The target is bacterial holo-[acyl-carrier-protein] synthase.

Target sequence: MIHGIGTDIVKISRIERSLQRTEGFAEKIFVSGEIEYCASKAYPAQHFAANFAMKEAFIKAFGISSAPGMRFHDFALRHYDDGRPFIELGGATKKLFDEKKLKTAHVSISHDTDYAVAFVVIEC

Starting nanobody, numbered sequentially along the chain: QVQLQESGGGLVQAGGSLRLSCAASGSLSDSDVVGWYRQAPGKQREFVAISLGVNTIYAGSVKGRFTISRDNAKNTVYLQMNSLEPEDTAVYYCNVKINRKQYWGQGTQVTVSA

Backbone model:
Amino acid sequence: MIHGIGTDIVKISRIERSLQRTEGFAEKIFVSGEIEYCASKAYPAQHFAANFAMKEAFIKAFGISSAPGMRFHDFALRHYDDGRPFIELGGATKKLFDEKKLKTAHVSISHDTDYAVAFVVIEC
Amino acid sequence: QVQLQESGGGLVQAGGSLRLSCAASGSLSDSDVVGWYRQAPGKQREFVAISLGVNTIYAGSVKGRFTISRDNAKNTVYLQMNSLEPEDTAVYYCNVKINRKQYWGQGTQVTVSA
């Protein structure tokens, strides 16, 4: 069964400007593992944009406004050894997820030179 | 296109300090992403520090001890390493990302003795 679906499209240049001009932007939005992954890439802003799109898509799929306690640091985009993405839940978000008896949050990411997109499907 | 040369490595006792330098053959701008990585024997190369516009980002293991900086007039990137620990022993590589391409230095050895 599907609890919810979310998608988000992020203009990479917007994220790039935030990284260049807003002190603390990366650490405010992303957990350390996400930052290390994105920073390792030849074009970090593209990967930061994809991570940001995932976070927005997850919130939309979860279906709120949502939980007053939900924080961007409570979940993270991670990667298996083969490069496939998955969402790691923690903190208050993990608690809410379990209380609603949700099973899995699935994610797919795509990007080109200008945009990143994320799709999230939450299974129940 | 861009060549990078690290210097400043060496042997130091635990608790000591070193400053690494990375000279770039081309011009660096504030929009270019610069960083340091390290590789210990038998391990994969790992992220140490990156300067990304006004954001400076550090691996958790070095935060508070290491400081990345840059001098664009000299086309040079620095890593100040304080309170060094034996676990910091590695070859340190300079990295620059210009126009979505990465450039790497040849590395400089840092050895921290107990």
């Amino acid at each position: 069964m599907i609890h919810g679906i979310g998608t988000d499209i992020v203009k990479i240049s917007r994220i790039e400007r935030s990284l260049q001009r807003t002190e603390g932007f990366a650490e405010k939005i992303f957990v350390s593992g996400e930052i290390e992954y994105c920073a390792s890439k030849a074009y970090p802003a593209q990967h930061f944009a994809a991570n940001f799109a995932m976070k927005e898509a997850f919130i939309k799929a979860f279906g709120i406004s949502s939980a007053p306690g939900m924080r961007f640091h409570d979940f993270a985009l991670r990667h298996y050894d083969d490069g496939r993405p998955f969402i790691e839940l923690g903190g208050a978000t993990k608690k809410l997820f379990d209380e609603k008896k949700l099973k899995t949050a699935h994610v797919s990411i795509s990007h080109d030179t200008d945009y990143a997109v994320a799709f999230v499907v939450i299974e129940c | 296109q861009v060549q990078l040369q690290e210097s400043g490595g060496g042997l130091v006792q635990a608790g000591g300090s070193l400053r690494l330098s990375c000279a770039a053959s081309g011009s660096l701008s504030d929009s270019d992403v610069v960083g340091w990585y390290r590789q210990a024997p038998g391990k994969q190369r790992e992220f140490v520090a990156i300067s990304l516009g006004v954001n400076t980002i550090y691996a958790g293991s070095v935060k508070g001890r290491f400081t990345i900086s840059r001098d664009n007039a000299k086309n040079t990137v620095y890593l100040q390493m304080n309170s060094l620990e034996p676990e910091d022993t590695a070859v340190y590589y300079c990295n620059v990302k210009i126009n979505r391409k990465q450039y790497w230095g040849q590395g400089t050895q840092v050895t921290v003795s107990a």

All structures and binding effects here are computed, not measured.

The first candidate, V54Q/Q102Y, is predicted to destabilize the complex severely. In the parent, CDR2's V54 lies against target Q20 through E23, with a backbone hydrogen bond to Q20, while CDR3's Q102 bonds to the target's S40 backbone. The candidate finds no reliable placement, so neither swap can be singled out.

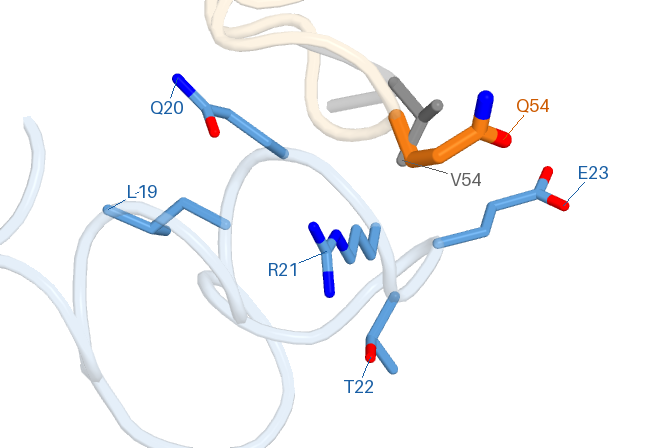
V54Q beside target L19 through E23, with the old side chain gray, the new one orange and target residues blue. In every panel, a dashed line is a polar contact in that particular model; the text counts only contacts that most of the models share.

With L52I/N55L in CDR2, the modelled interface deteriorates sharply. The binder's N55 hydrogen-bonds to the backbone of target L19, T22, G24 and F25. Leucine has no amide to do this and simply rests against target A26. Meanwhile, I52 only grazes target L19 and Q20, where L52 sat against L19 and F48. The lost bonds are a plausible cause, though both swaps may contribute.

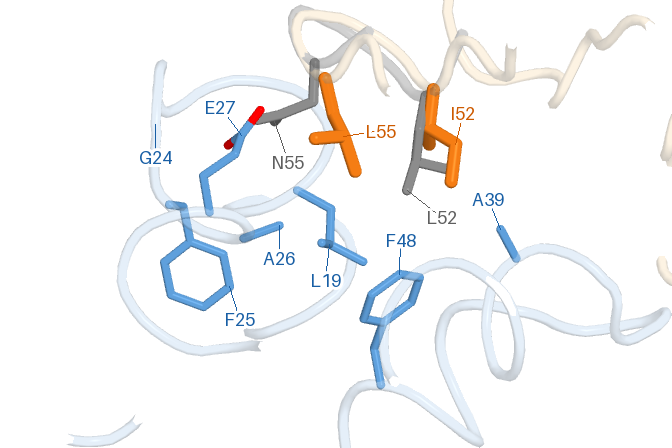
N55L and L52I near target L19, G24 through E27 and F48.

L52Y/R100L is predicted to diminish binding greatly. The binder's Y52 gains a hydrogen bond to target E16 but gives up F48. In CDR3, L100 still touches target Y43 without the hydrogen bond arginine made to it. The binder's V54 and N55 also shed some contacts, so the cost could lie in either loop.

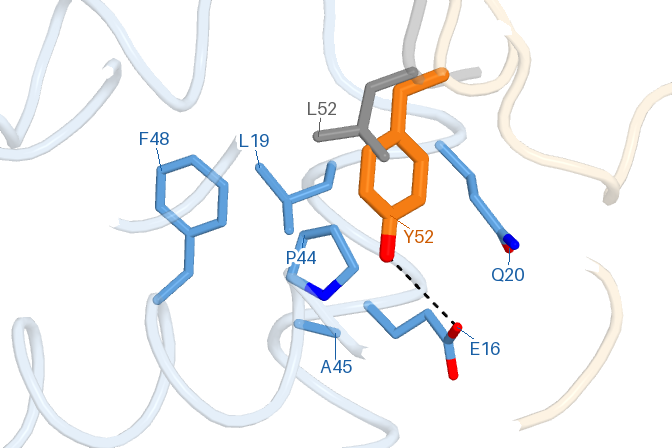
L52Y with target E16, L19, Q20 and F48.

For S31T/R100F, the modelled interface deteriorates. CDR1's T31 meets target Q20 more fully than serine did, and F100 lies against target Y43 but cannot hydrogen-bond to it. A purely hydrophobic side chain may be a poor substitute for arginine here.

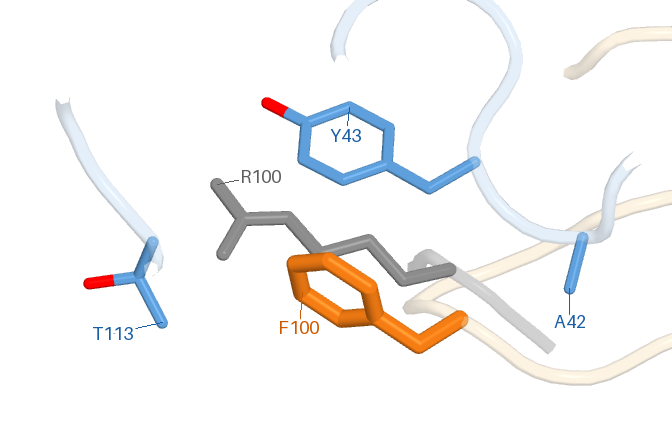
R100F beside target A42, Y43 and T113.

I50R/R100Q is predicted to destabilize the complex heavily, leaving no dependable pose. The parent's I50, in CDR2, covers the small target residue A39, which may leave little room for a long, charged arginine. The binder also loses its arginine beside target Y43, and the two effects cannot be separated.

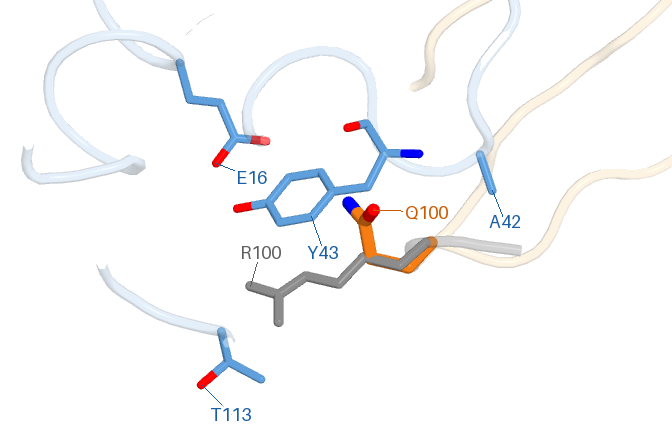
R100Q overlaid on the parent's pose, near target A42, Y43 and T113.

L52Y/R100Y leaves predicted binding about where it was. The binder's Y52 again bonds to target E16, while Y100 spans target Y43 and T113 with no hydrogen bond. This candidate differs from L52Y/R100L only at position 100, so tyrosine serves much better than leucine there in this background, perhaps because it covers more surface. The parent stays.

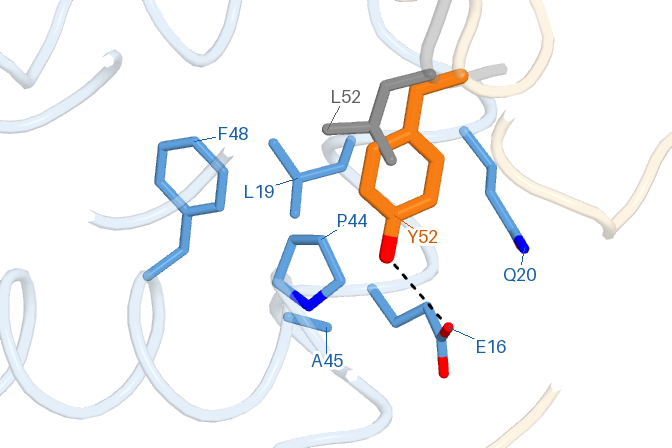
L52Y among target E16, L19, Q20, P44, A45 and F48.

The modelled interface deteriorates badly with S31D/N55Y. Like the serine before it, the binder's D31 only brushes target Q20. Y55 touches several target residues and bonds to E27 and the A26 backbone, but all of asparagine's backbone bonds vanish. As with leucine, this suggests that new contacts cannot replace a compact amide fitted to the target's loop.

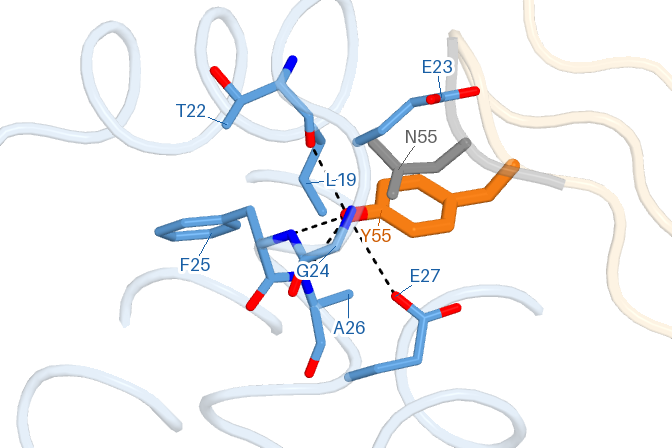
N55Y along target L19 and T22 through E27.

A large drop in binding is predicted for G53P/R100H. The pose shifts, CDR2's P53 loses glycine's faint contact with target L19 and Q20, and neighboring V54 loses its backbone bond to Q20. Proline may force an unsuitable shape on the loop. H100 touches target A42 and Y43 without arginine's hydrogen bond, which could add to the cost.

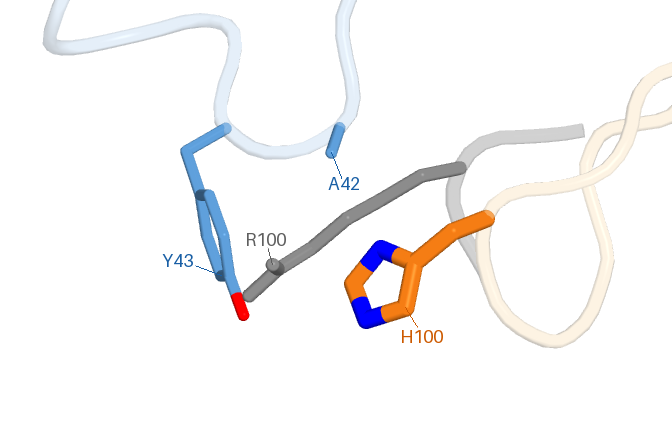
R100H near target A42 and Y43, with the parent overlaid on the candidate's pose.

D32Y/T56A is predicted to stabilize the complex and becomes the parent. CDR1 position 32 has no consistent target contact before or after, and CDR2 position 56 still just skims target E27. Elsewhere, framework F47 reaches target A39 and the G60 backbone bonds to target E36, while V54 loses some packing and N55 its bond to target F25. Those changes also appeared with L52Y/R100L, so the contacts do not explain the gain.

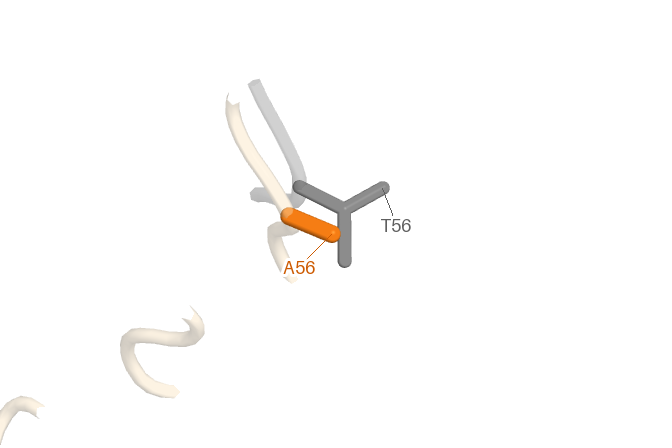
T56A, with no target residue close enough to be drawn.

Adding V54I/I57L improves the modelled interface, and both CDR2 swaps are carried forward. I54 keeps valine's backbone bond to target Q20 and its contacts with R21 and E23. Where I57 touched only target I35, L57 reaches A26, I35 and F48. Leucine branches farther from the backbone and seems to fill this hydrophobic patch better, although its effect is not isolated.

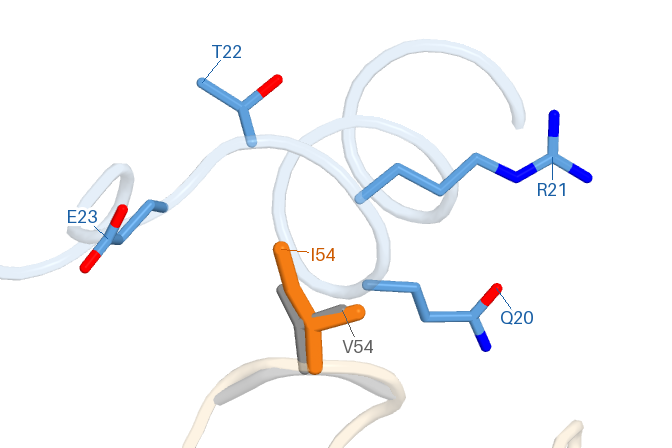
V54I beside target Q20 through E23.

L52I/L57E is predicted to diminish binding. The binder's I52 sits closer against target L19 and Q20 than the parent's leucine, which now hardly meets them. E57 retains target I35 but loses A26 and F48, and brings a negative charge near target E27. Repulsion and lost hydrophobic contact are the likely costs.

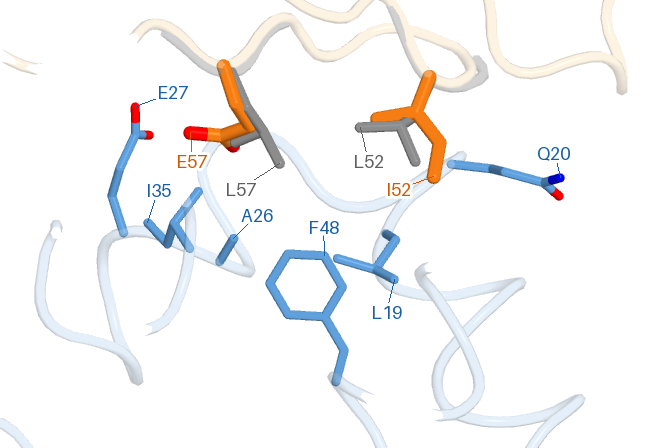
L57E and L52I with target L19, Q20, A26, E27, I35 and F48.

The modelled interface is essentially unchanged in quality by L52I/I54Y, so the parent stays. The binder's I52 contacts target L19. Y54 preserves the backbone bond to target Q20 but loses R21 and E23, while N55 trades its bond to the target's G24 backbone for one to Q20. At position 54, the main chain may matter more than side-chain packing.

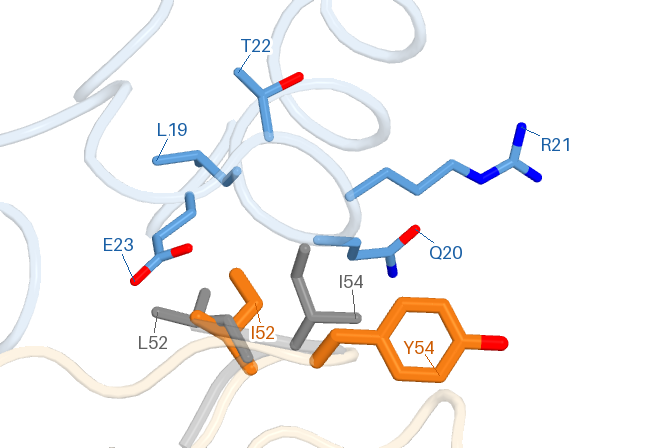
I54Y and L52I near target L19 through E23.

S31G/L57D is predicted to destabilize the complex drastically, and no trustworthy pose emerges. The parent's S31 scarcely reaches target Q20, whereas L57 covers target A26, I35 and F48. A second acid failing at 57 fits a need for hydrophobicity there, though glycine could also loosen CDR1.

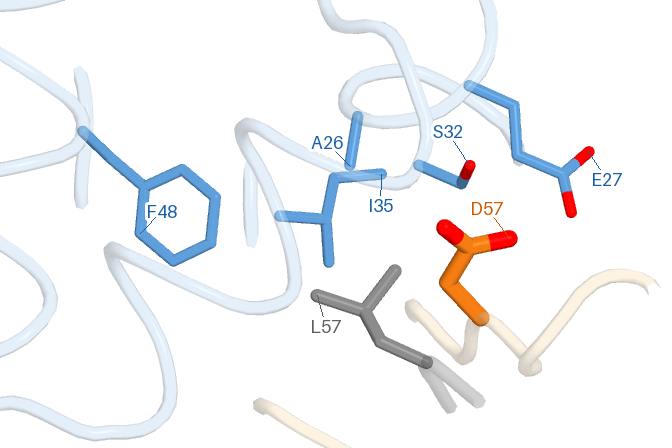
L57D near target A26, E27, I35 and F48.

With L52I/I54L, predicted binding holds steady and the parent is kept. The binder's I52 again touches target L19, and L54, like tyrosine, retains the backbone bond to target Q20 while losing R21 and E23. Two level results with I52 suggest that its partner swaps, N55L and L57E, drove the earlier losses.

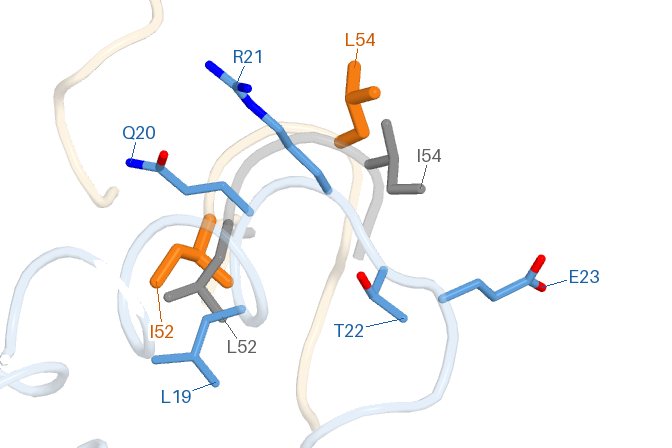
I54L and L52I near target L19 through E23.

L52V/A56S makes no appreciable difference to the complex's predicted stability and is not adopted. The binder's V52 settles against target L19 and Q20, and S56 remains at the fringe of target E27. Both positions appear to tolerate conservative swaps.

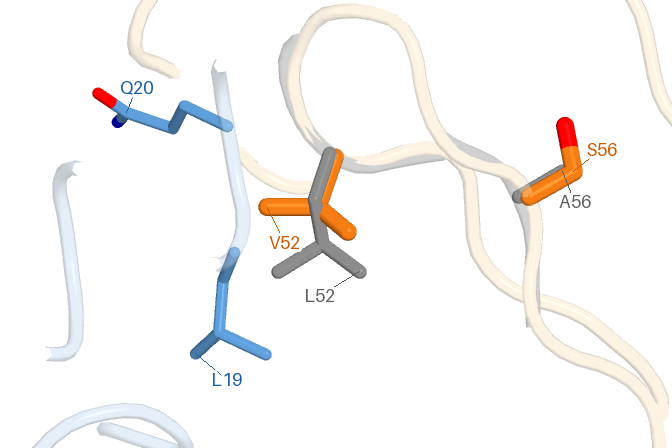
L52V and A56S with target L19 and Q20.

Under L57W/K97W, the modelled interface deteriorates steeply. The binder's W57 keeps target A26 and I35 but exchanges F48 for L19. In CDR3, W97 touches target A42 and Y43, giving up lysine's contact with P44 and its hydrogen bond to the K41 backbone. New contacts elsewhere do not compensate, and either bulky ring could be responsible.

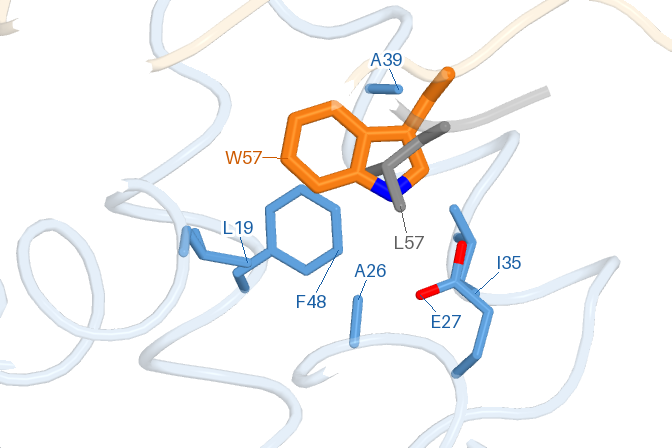
L57W among target L19, A26, I35, A39 and F48.

The best design overall carries D32Y/V54I/T56A/I57L. It is predicted to bind far better than the starting nanobody, with a confidently modelled interface.

Final sequence: QVQLQESGGGLVQAGGSLRLSCAASGSLSDSYVVGWYRQAPGKQREFVAISLGINALYAGSVKGRFTISRDNAKNTVYLQMNSLEPEDTAVYYCNVKINRKQYWGQGTQVTVSA

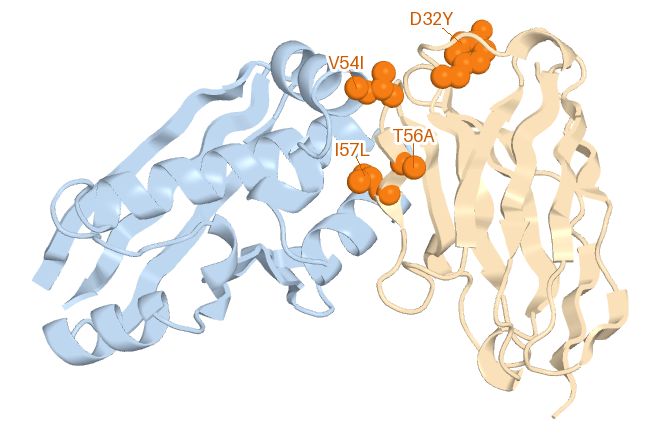
The final complex, with the target pale blue, the binder pale orange and the changed side chains as orange spheres.

For this target, the predictions favor a CDR2 that combines backbone hydrogen bonds with moderately sized hydrophobic side chains. The binder's N55 bonds to the backbone of target L19, T22 and G24, position 54 bonds through its main chain to target Q20, and L57 fills the patch formed by target A26, I35 and F48. Positions 52 and 54 accept several aliphatic residues or tyrosine in the combinations tried. The binder's Y37, F47, I50 and G60 hold the target helix around E36 and A39. In CDR3, the predictions favor keeping K97 by the target's K41 backbone and arginine, or possibly tyrosine, at 100 against target Y43 and T113.

They argue against replacing N55 or putting an acid at 57. Proline at 53, arginine at 50, tryptophan at 57 or 97, and leucine or phenylalanine at 100 also look risky, bearing in mind that each was tried alongside another swap.